# Mutations in a minibinder against an AraC effector-binding domain-containing protein

The target is an AraC effector-binding domain-containing protein from a Gammaproteobacteria bacterium.

Target sequence: MHVDIVDFPETLVAALGHHGPEKQTYKTSLKFIQWRKETGVPADKGNTYGIHYADPNKTSPEDFRMDICVSVENEVEENSLGVVNKTIPACRCAVARHTGSREHVTAAEFLVYEWLPDSGEEIGEFPLFFHYVNVGPGVREQDMITDVYLSLK

Starting binder sequence: SLEKRLKRLKKALKEYKEESPDPDYWAIVDFINEIEKNLDEISDDELEEFIDVIEEFMEDMGIDF

The predicted pose of the binder on its target:
Amino acid sequence: MHVDIVDFPETLVAALGHHGPEKQTYKTSLKFIQWRKETGVPADKGNTYGIHYADPNKTSPEDFRMDICVSVENEVEENSLGVVNKTIPACRCAVARHTGSREHVTAAEFLVYEWLPDSGEEIGEFPLFFHYVNVGPGVREQDMITDVYLSLK
Amino acid sequence: SLEKRLKRLKKALKEYKEESPDPDYWAIVDFINEIEKNLDEISDDELEEFIDVIEEFMEDMGIDF
């Protein structure tokens, strides 16, 4: 699997947090889509990210935390759904591209457990995050592209 | 029942014949499928909330159910 080293730019996002079992993140996704419709943010505007604060393989389901995010140019207005502004900091990252189903993003396991130990690099402070490169209707499962970003020191 | 309401919404989505549907159409189809996979873990109150939101999206898209 090919790994690139890149400088990820500081990125303002609208974020909705999920705390609890990873299999329940679809509930949080629905609330995020509801927020987009109520505020008029189109599904195809901005970049969609997932920020994973815990490894689901090493964390009890009740302690799993992640944010569903979209990049924005403006502050998020007060809302009843819990969407807030966050910032993905400018950071140096290792990036691996995963093609196919998002149920098991094997590029994440590769970066953390296979690539990083042999790379001579040290993991950075910002959590692992995903860029869901293509989203929306009509994207076939086999054509899904997910870029995994591992922050480095 | 809430399960019957959900199945009726799924049927209405399948019968909708728009050539260029709203981008959220497939997202709603996917959410219904995920709800069905997880029915044993969803409370009645939670399921009703999800169904109400799905109905609102379908109404906004002009889908009769």
């Amino acid at each position: 699997m090919h790994v690139d080293i890149v400088d990820f730019p500081e990125t303002l996002v609208a974020a909705l947090g999920h705390h609890g079992p990873e299999k329940q993140t679809y509930k949080t996704s629905l609330k995020f889509i509801q927020w987009r419709k109520e505020t008029g943010v189109p599904a195809d505007k901005g970049n969609t990210y997932g920020i994973h604060y815990a490894d689901p393989n090493k964390t009890s389901p009740e302690d799993f935390r992640m944010d569903i995010c979209v990049s924005v140019e403006n502050e998020v207005e007060e809302n009843s759904l819990g969407v807030v502004n966050k910032t993905i900091p400018a950071c140096r990252c290792a990036v691996a591209r995963h093609t196919g189903s998002r149920e098991h993003v094997t590029a994440a396991e590769f970066l953390v457990y296979e690539w990083l130990p042999d790379s001579g690099e040290e993991i950075g402070e910002f959590p692992l995050f995903f860029h869901y490169v293509n989203v929306g209707p009509g994207v076939r499962e086999q054509d899904m592209i997910t870029d995994v970003y591992l922050s480095l020191k | 029942s809430l399960e019957k309401r959900l199945k009726r919404l799924k049927k209405a989505l399948k019968e909708y014949k728009e050539e260029s549907p709203d981008p959220d159409y497939w997202a709603i189809v996917d959410f219904i499928n995920e709800i069905e996979k997880n029915l044993d873990e969803i409370s009645d109150d939670e399921l009703e909330e999800f169904i109400d939101v799905i109905e609102e999206f379908m109404e906004d898209m002009g889908i009769d159910f």

All structures and effects on binding described here are computed, not measured.

## E34M + F57E

With E34M + F57E, predicted binding is far weaker, and the starting design remains the parent sequence. In the parent, binder Glu34 in helix 2 rests on target Tyr26, while binder Phe57 in helix 3 lies against target Ile33, Gln34 and Lys37. The mutant cannot be placed reliably on the target. A carboxylate beside nonpolar Ile33 may be costly, although its effect cannot be separated from that of the methionine.

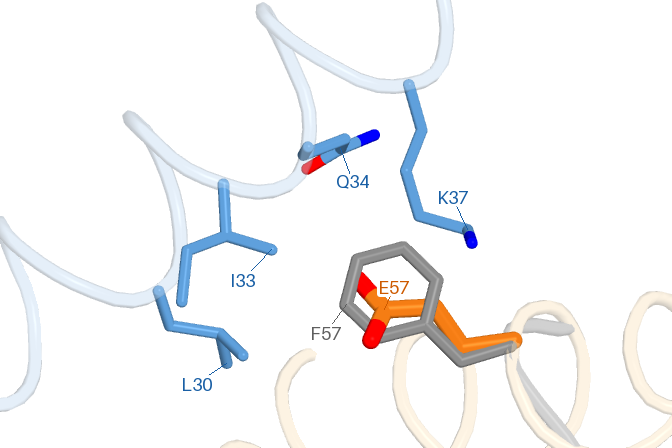
F57E is overlaid on the parent's pose, with the old side chain gray, the new one orange and target Leu30, Ile33, Gln34 and Lys37 blue. These views use one predicted model apiece and draw its polar contacts as dashes; the text counts only contacts that most of the models share.

## F31A + F50A

F31A + F50A strengthens predicted binding, and this mutant becomes the parent sequence. Binder Ala31 in helix 2 still meets target Tyr26 and Leu30, as the phenylalanine did. In helix 3, binder Phe50 covered target Lys27 and Leu30, whereas alanine only grazes Leu30.

The binder also shifts. Its Pro23 moves from target Pro137 to Ala43 and Val135, its Tyr16 reaches Pro137, and its Asp24 gives up a salt bridge to target Lys37. Removing bulk plausibly lets the helices settle into a better position, though neither mutation can be credited alone.

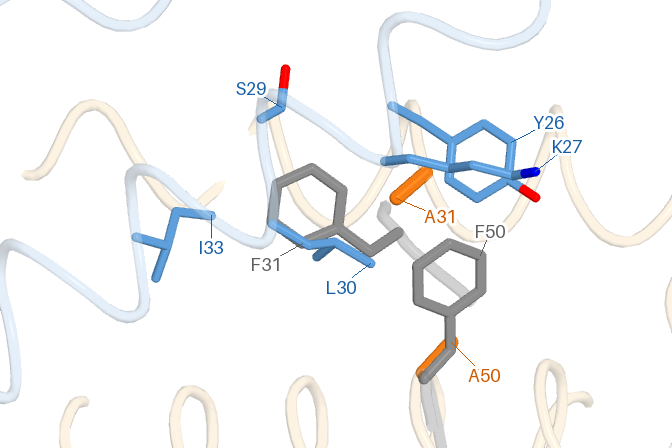
F31A + F50A is shown with target Tyr26, Lys27, Ser29, Leu30 and Ile33.

## Y25R

Predicted binding is weaker with Y25R, so tyrosine stays. Binder Tyr25 in helix 2 lies against target Gly136 and Pro137, but arginine finds no lasting partner. Binder Tyr16 also leaves Pro137, and binder Trp26 loses its hydrogen bond to the Gly136 backbone. Aromatic rings stack well on proline, and a flexible, charged chain appears to be a poor substitute.

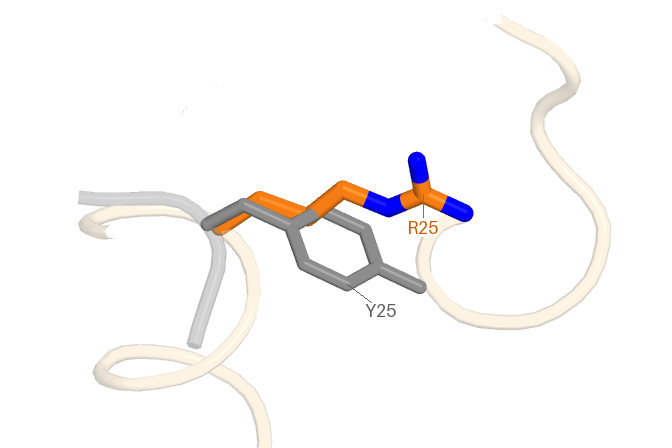
Y25R is shown with the parent binder overlaid on the mutant's pose.

## E18G + S20G + P23T

The mutant E18G + S20G + P23T has weaker predicted binding and is set aside. In the binder's loop, Glu18 had little contact to lose, while Gly20 only brushes target Pro137, where serine made fuller contact. At the start of helix 2, binder Pro23 fitted against target Ala43 and Val135, and threonine sits there loosely. Adding glycines and removing a proline both free the backbone, which may make this segment harder to order on binding.

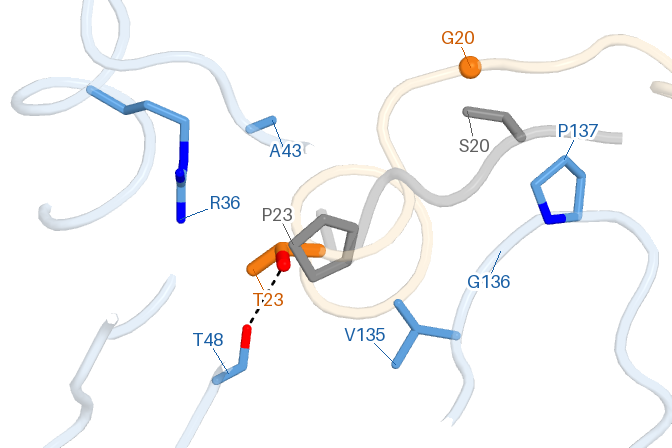
S20G and P23T appear among target Arg36, Ala43, Thr48, Val135, Gly136 and Pro137.

## D24A + E34I

D24A + E34I weakens predicted binding and is not kept. Binder Asp24 touches target Ile33 and forms a salt bridge with Arg36, whereas alanine scarcely reaches either. Further along helix 2, binder Ile34 retains the glutamate's contact with target Tyr26 but not with Lys23. The lost charge pair is a likely cost, though both mutations may contribute.

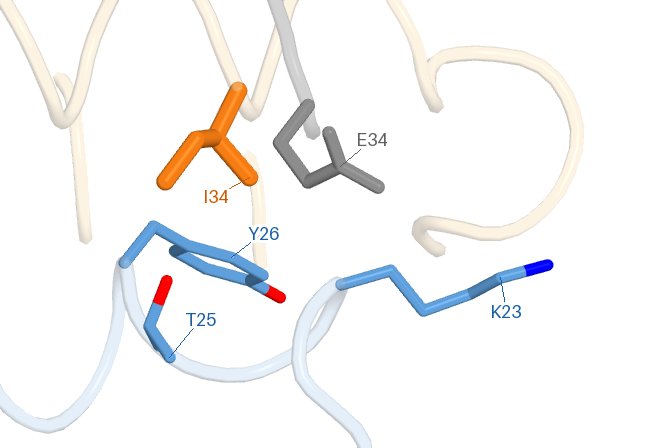
E34I is shown beside target Lys23, Thr25 and Tyr26.

## E18K + I54P

For E18K + I54P, predicted binding is much weaker, and the parent sequence stands. No dependable model of the complex emerges. Binder Glu18 only skims target Pro137 and Gly138, but binder Ile54 makes a hydrophobic contact with target Leu30. Proline lacks the amide hydrogen needed within a helix, so disruption of helix 3 is a reasonable suspicion, with the charge reversal a possible added cost.

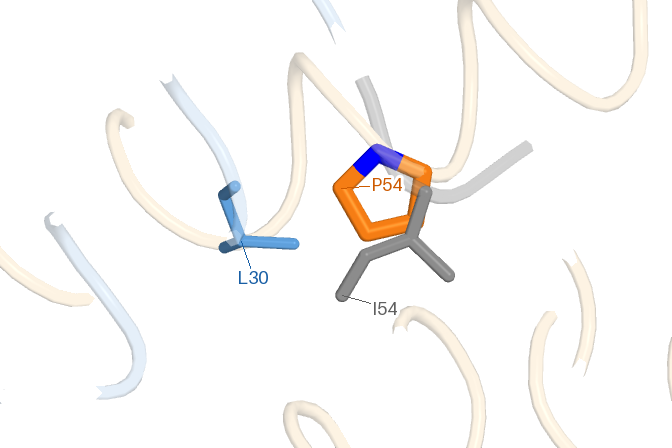
I54P is shown next to target Leu30.

## E41D + D60E

E41D + D60E leaves predicted binding about the same, and neither mutation is carried forward. Binder Asp41 in helix 2 preserves the salt bridge to target Lys23 despite its shorter reach. In helix 3, binder Glu60 forms a salt bridge with target Lys37, which aspartate hardly touched. Exposed charge pairs compete with water, which may explain why the new one brings no evident gain.

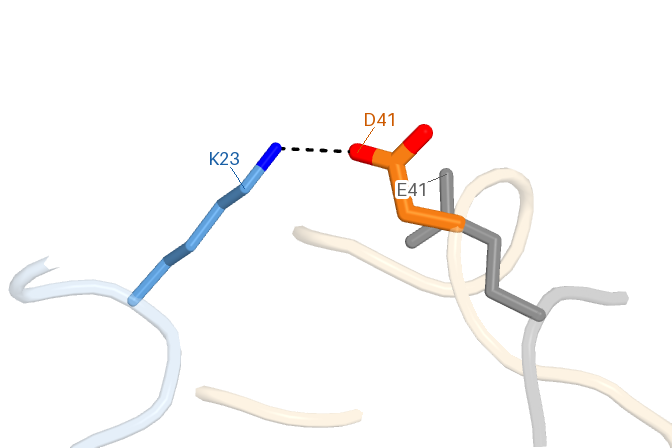
E41D is shown with target Lys23.

## S20G + W26F

Predicted binding is essentially unchanged by S20G + W26F, so the parent sequence is retained. Binder Trp26 in helix 2 lies against target Gly136 and Met144 and hydrogen-bonds to the backbone of Gly136 and Val139. Phenylalanine, whose ring has no donor, rests on target Arg102 and Val135 instead. Binder Gly20 loosens the contact with target Pro137, while binder Asp22 gains a backbone hydrogen bond with Val135. The gains and losses may roughly cancel.

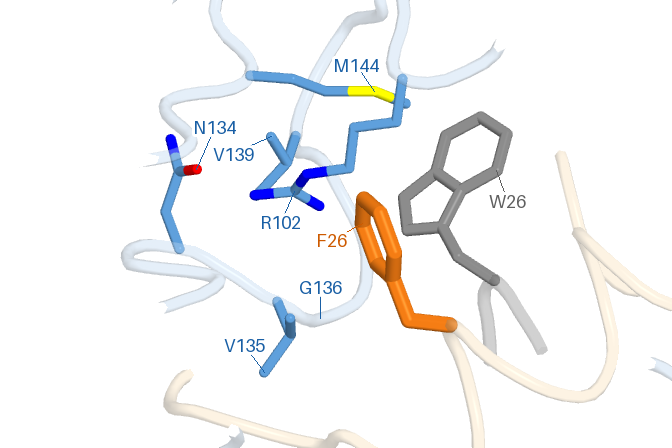
W26F appears with target Arg102, Val135, Gly136, Val139 and Met144.

## Y25L + I54D

Y25L + I54D makes predicted binding far weaker and is discarded. The mutant has no credible bound arrangement, so only the old contacts offer clues. Leucine removes the binder's ring from target Gly136 and Pro137, and aspartate puts a charge where binder Ile54 met target Leu30. Stripping water from a carboxylate to set it against leucine is unfavorable, but either mutation could be responsible.

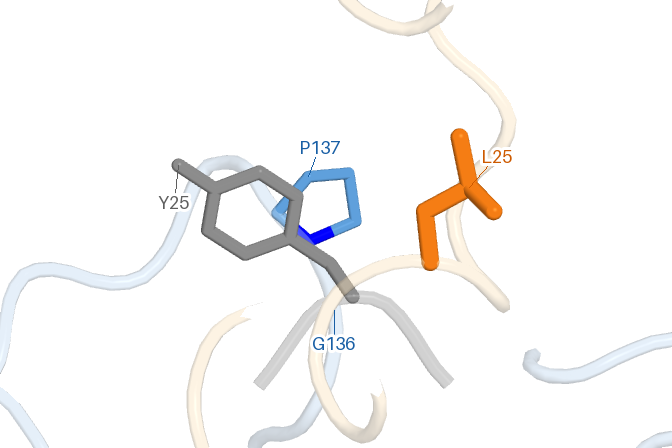
Y25L is shown beside target Gly136 and Pro137.

## D24Y + Y25S + A31Y

Combining D24Y + Y25S + A31Y in helix 2 gives much weaker predicted binding, and the parent sequence stays. The binder's position on the target becomes uncertain. The mutations remove the charge that pairs with target Arg36 and the ring that covers target Pro137, while restoring bulk opposite target Tyr26 and Leu30. Each is a plausible liability, and their shares are unknown.

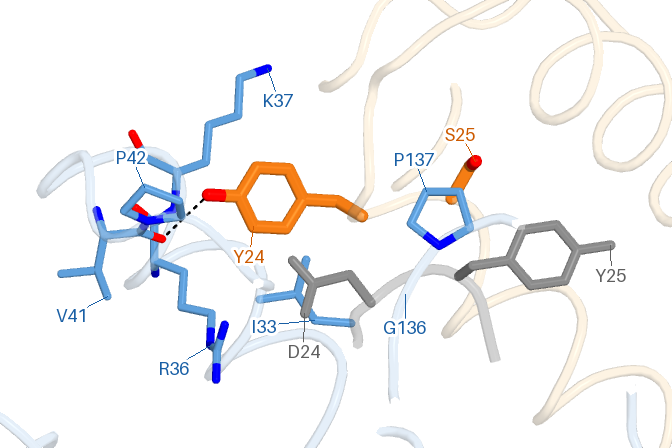
D24Y and Y25S appear with target residues including Ile33, Arg36, Gly136 and Pro137.

## Y16K + D22Q + A31L

With Y16K + D22Q + A31L, predicted binding is far weaker, and the mutant is dropped. It yields no trustworthy complex. In the parent's loop, Tyr16 leans on target Pro137, and Asp22 touches target Ala43 while sharing a backbone hydrogen bond with target Gly136. Replacing both may unsettle the loop, and leucine may fit less easily than binder Ala31 against target Tyr26 and Leu30.

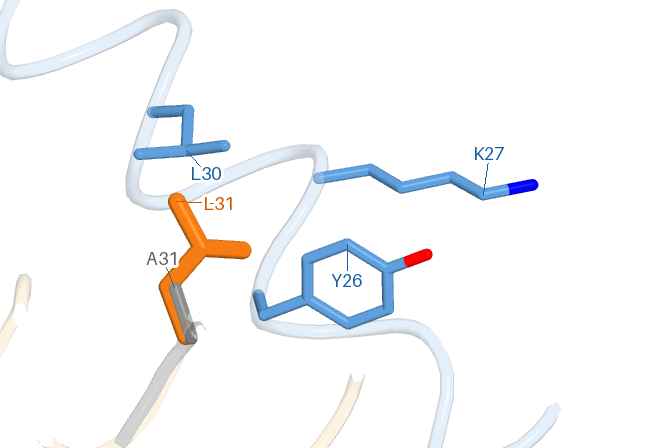
A31L is overlaid on the parent's pose near target Tyr26, Lys27 and Leu30.

## F57Y

F57Y makes predicted binding far stronger and enters the parent sequence. Binder Phe57 lay against target Ile33, Gln34 and Lys37, yet tyrosine only grazes Ile33, and binder Ile28 now contacts that residue. The added hydroxyl may favor a more exposed ring position, letting helix 2 close on this hydrophobic patch. The gain belongs to this one mutation, but the contacts do not account for its size.

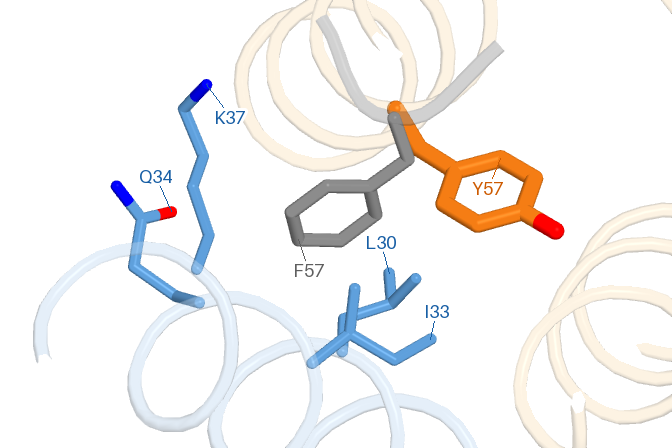
F57Y is shown with target Leu30, Ile33, Gln34 and Lys37.

## S20G + Y25H + E34V

Predicted binding is stronger for S20G + Y25H + E34V, and all three mutations are carried forward. Binder His25 keeps an aromatic ring on target Pro137, though it loses the contact with Gly136. Binder Val34 meets target Lys23 and Tyr26 as glutamate did, now with a compact, nonpolar side chain.

Binder Gly20 touches the target more lightly than serine. Meanwhile binder Asp22 switches its backbone hydrogen bond from target Gly136 to Val135, and binder Trp26 settles against target Arg102 and Tyr132. The Val135 bond also appears with S20G + W26F, which suggests that glycine permits it. That mutant shows no net gain, however, so the improvement cannot be assigned to glycine alone.

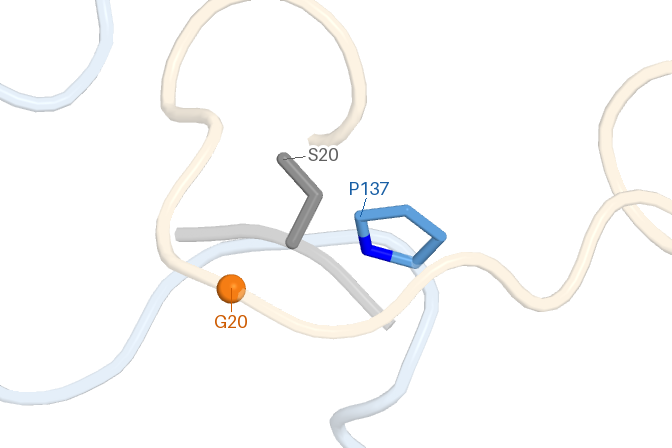
S20G is shown near target Pro137.

## A31L + V53Q

A31L + V53Q has weaker predicted binding and is not adopted. Binder Leu31 reaches target Ser29 and Leu30 in addition to Tyr26, while binder Gln53 in helix 3 keeps the valine's contact with target Leu30 but loses Gln34. Farther away, binder Asp22 loses its bond to target Val135, and binder Trp26 leaves target Arg102 and Tyr132. The larger side chains may gain local contact at the expense of the fit elsewhere.

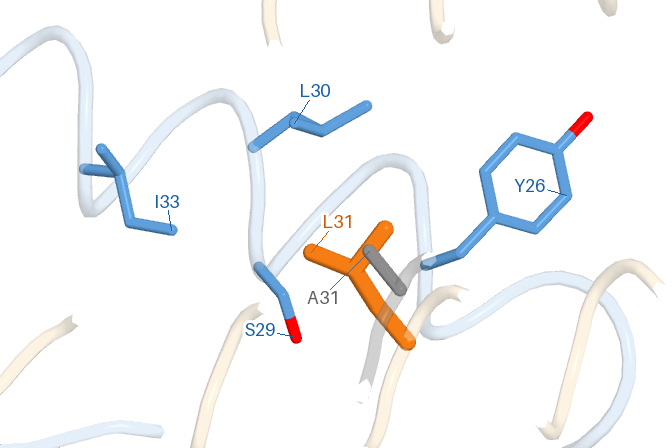
A31L appears with target Tyr26, Ser29, Leu30 and Ile33.

## P21A

P21A greatly weakens predicted binding, so proline is retained. Binder Pro21 rests on target Asp44, whereas alanine only brushes target Pro137. The backbone bond from binder Asp22 to target Val135 disappears, as does the contact of binder Trp26 with target Tyr132. Proline restricts backbone rotation and probably holds the binder's loop in a shape that serves its neighbors.

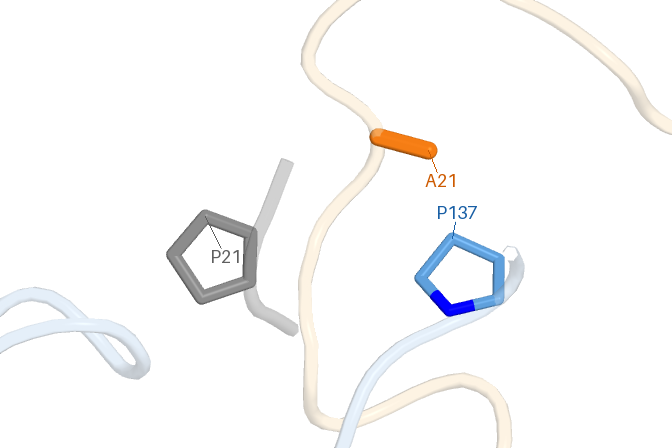
P21A is shown near target Pro137, with the parent binder overlaid on the mutant's pose.

## P23F

With P23F, predicted binding is much weaker, and the parent sequence is unchanged. Binder Pro23 sits against target Ala43 and Val135. Phenylalanine reaches to target Thr48 and Ile68 instead, and neighboring binder Asp22 loses its backbone bond to Val135. Together with the earlier threonine mutant, this suggests that the site favors proline's compact, rigid shape over extra hydrophobic surface.

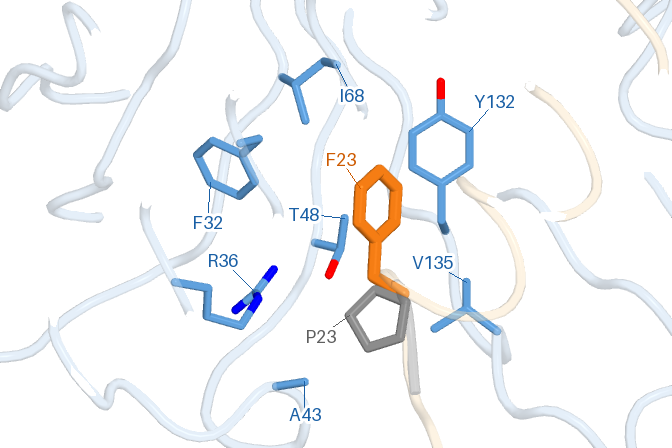
P23F appears among target residues including Ala43, Thr48, Ile68 and Val135.

## D24T + I35Q + D60A

Predicted binding is far weaker for D24T + I35Q + D60A, which is set aside. Binder Thr24 still touches target Ile33 but lacks the salt bridge to Arg36. Binder Ala60 loses the bridge that Asp60 makes to target Lys37 in the current parent, and binder Gln35 hardly meets target Tyr26, on which isoleucine rested. The binder shifts and forms other salt bridges, which apparently cannot replace these anchors.

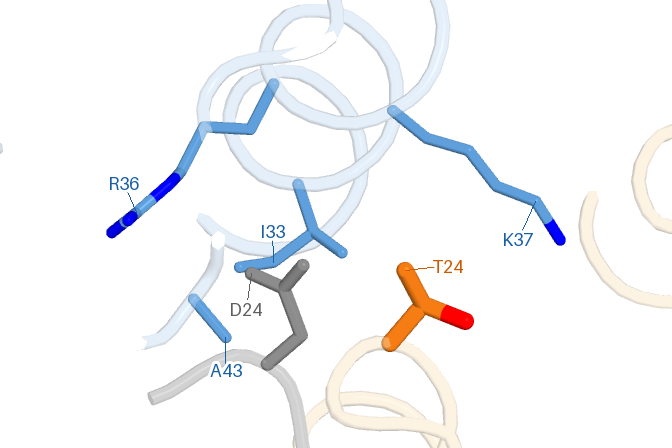
D24T is shown with target Ile33, Arg36, Lys37 and Ala43.

## K17L

K17L gives much weaker predicted binding, and lysine stays. Binder Lys17 has no persistent target contact, whereas leucine lies on target Pro137. The binder's loop rearranges: Tyr16 leaves target Pro137, Pro21 leaves target Asp44, and Asp22 loses its bond to target Val135. A hydrophobic side chain here may compete for Pro137 and pull the loop out of register, so even a position without contacts can be sensitive.

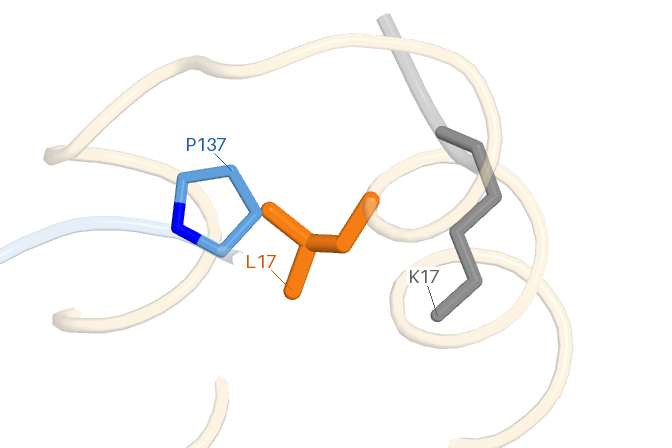
K17L is shown beside target Pro137, with the parent binder overlaid on the mutant's pose.

## K17R + E18S + D24Y

For K17R + E18S + D24Y, predicted binding is far weaker, and the mutant is not kept. Binder Arg17 and Ser18 only skim target Pro137, from positions that had little or no contact before. Binder Tyr24 lies against target Arg36 and Ala43 and hydrogen-bonds to the backbone of target Val41, but forfeits the Arg36 salt bridge. Binder Pro21 also leaves target Asp44. Every mutant lacking Asp24 fares worse, which points to its charge, although it is never mutated alone.

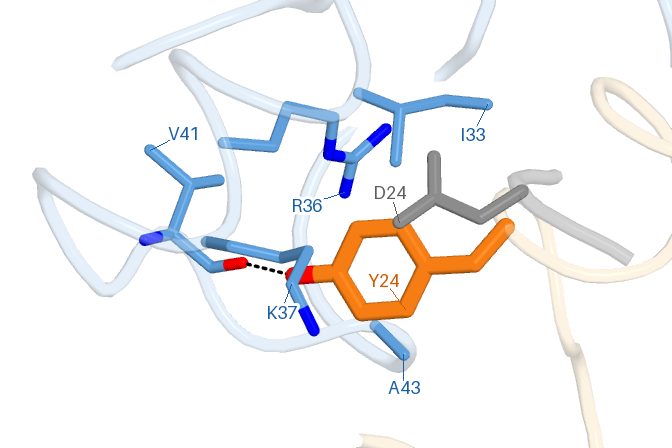
D24Y appears with target Ile33, Arg36, Lys37, Val41 and Ala43.

## The final design and what the target favors

The best design carries S20G + Y25H + F31A + E34V + F50A + F57Y. Its predicted binding is far stronger than that of the starting design, and its interface is modelled with confidence.

Final binder sequence: SLEKRLKRLKKALKEYKEEGPDPDHWAIVDAINVIEKNLDEISDDELEEAIDVIEEYMEDMGIDF

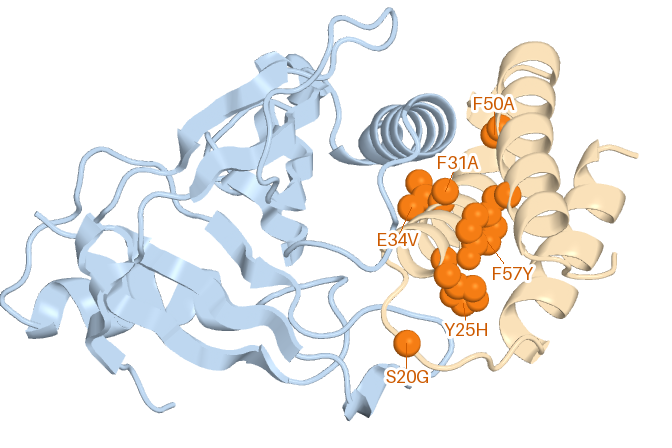
The final complex is shown with the target pale blue, the binder pale orange and the side chains that differ from the start as orange spheres.

Along the target helix bearing Tyr26, Leu30 and Ile33, the predictions favor small to medium nonpolar side chains: binder Ile28, Ala31, Val34, Ile35 and Val53. Alanines at binder positions 31 and 50 do better, as a pair, than phenylalanines. Tyrosine at position 57 gives the clearest single gain despite little direct contact. Around this patch, binder Asp24, Glu41, Glu46 and Asp60 pair with target Arg36, Lys23, Lys27 and Lys37, respectively, and the binder's own Lys37 pairs with target Glu103.

Against the target's loops, the predictions favor rings and a well-defined backbone. Binder Tyr16 and His25 meet target Pro137, and binder Trp26 meets target Arg102, Tyr132 and Val135. Binder Pro21 and Pro23 flank the backbone bond from Asp22 to target Val135, with glycine accommodated at position 20.

The predictions argue most directly against replacing either of these binder prolines, or placing leucine at position 17 or arginine at position 25. On the evidence of combined mutations, they also disfavor losing the acid at position 24, restoring bulk at 31, and introducing proline at 54 or a carboxylate at 54 or 57.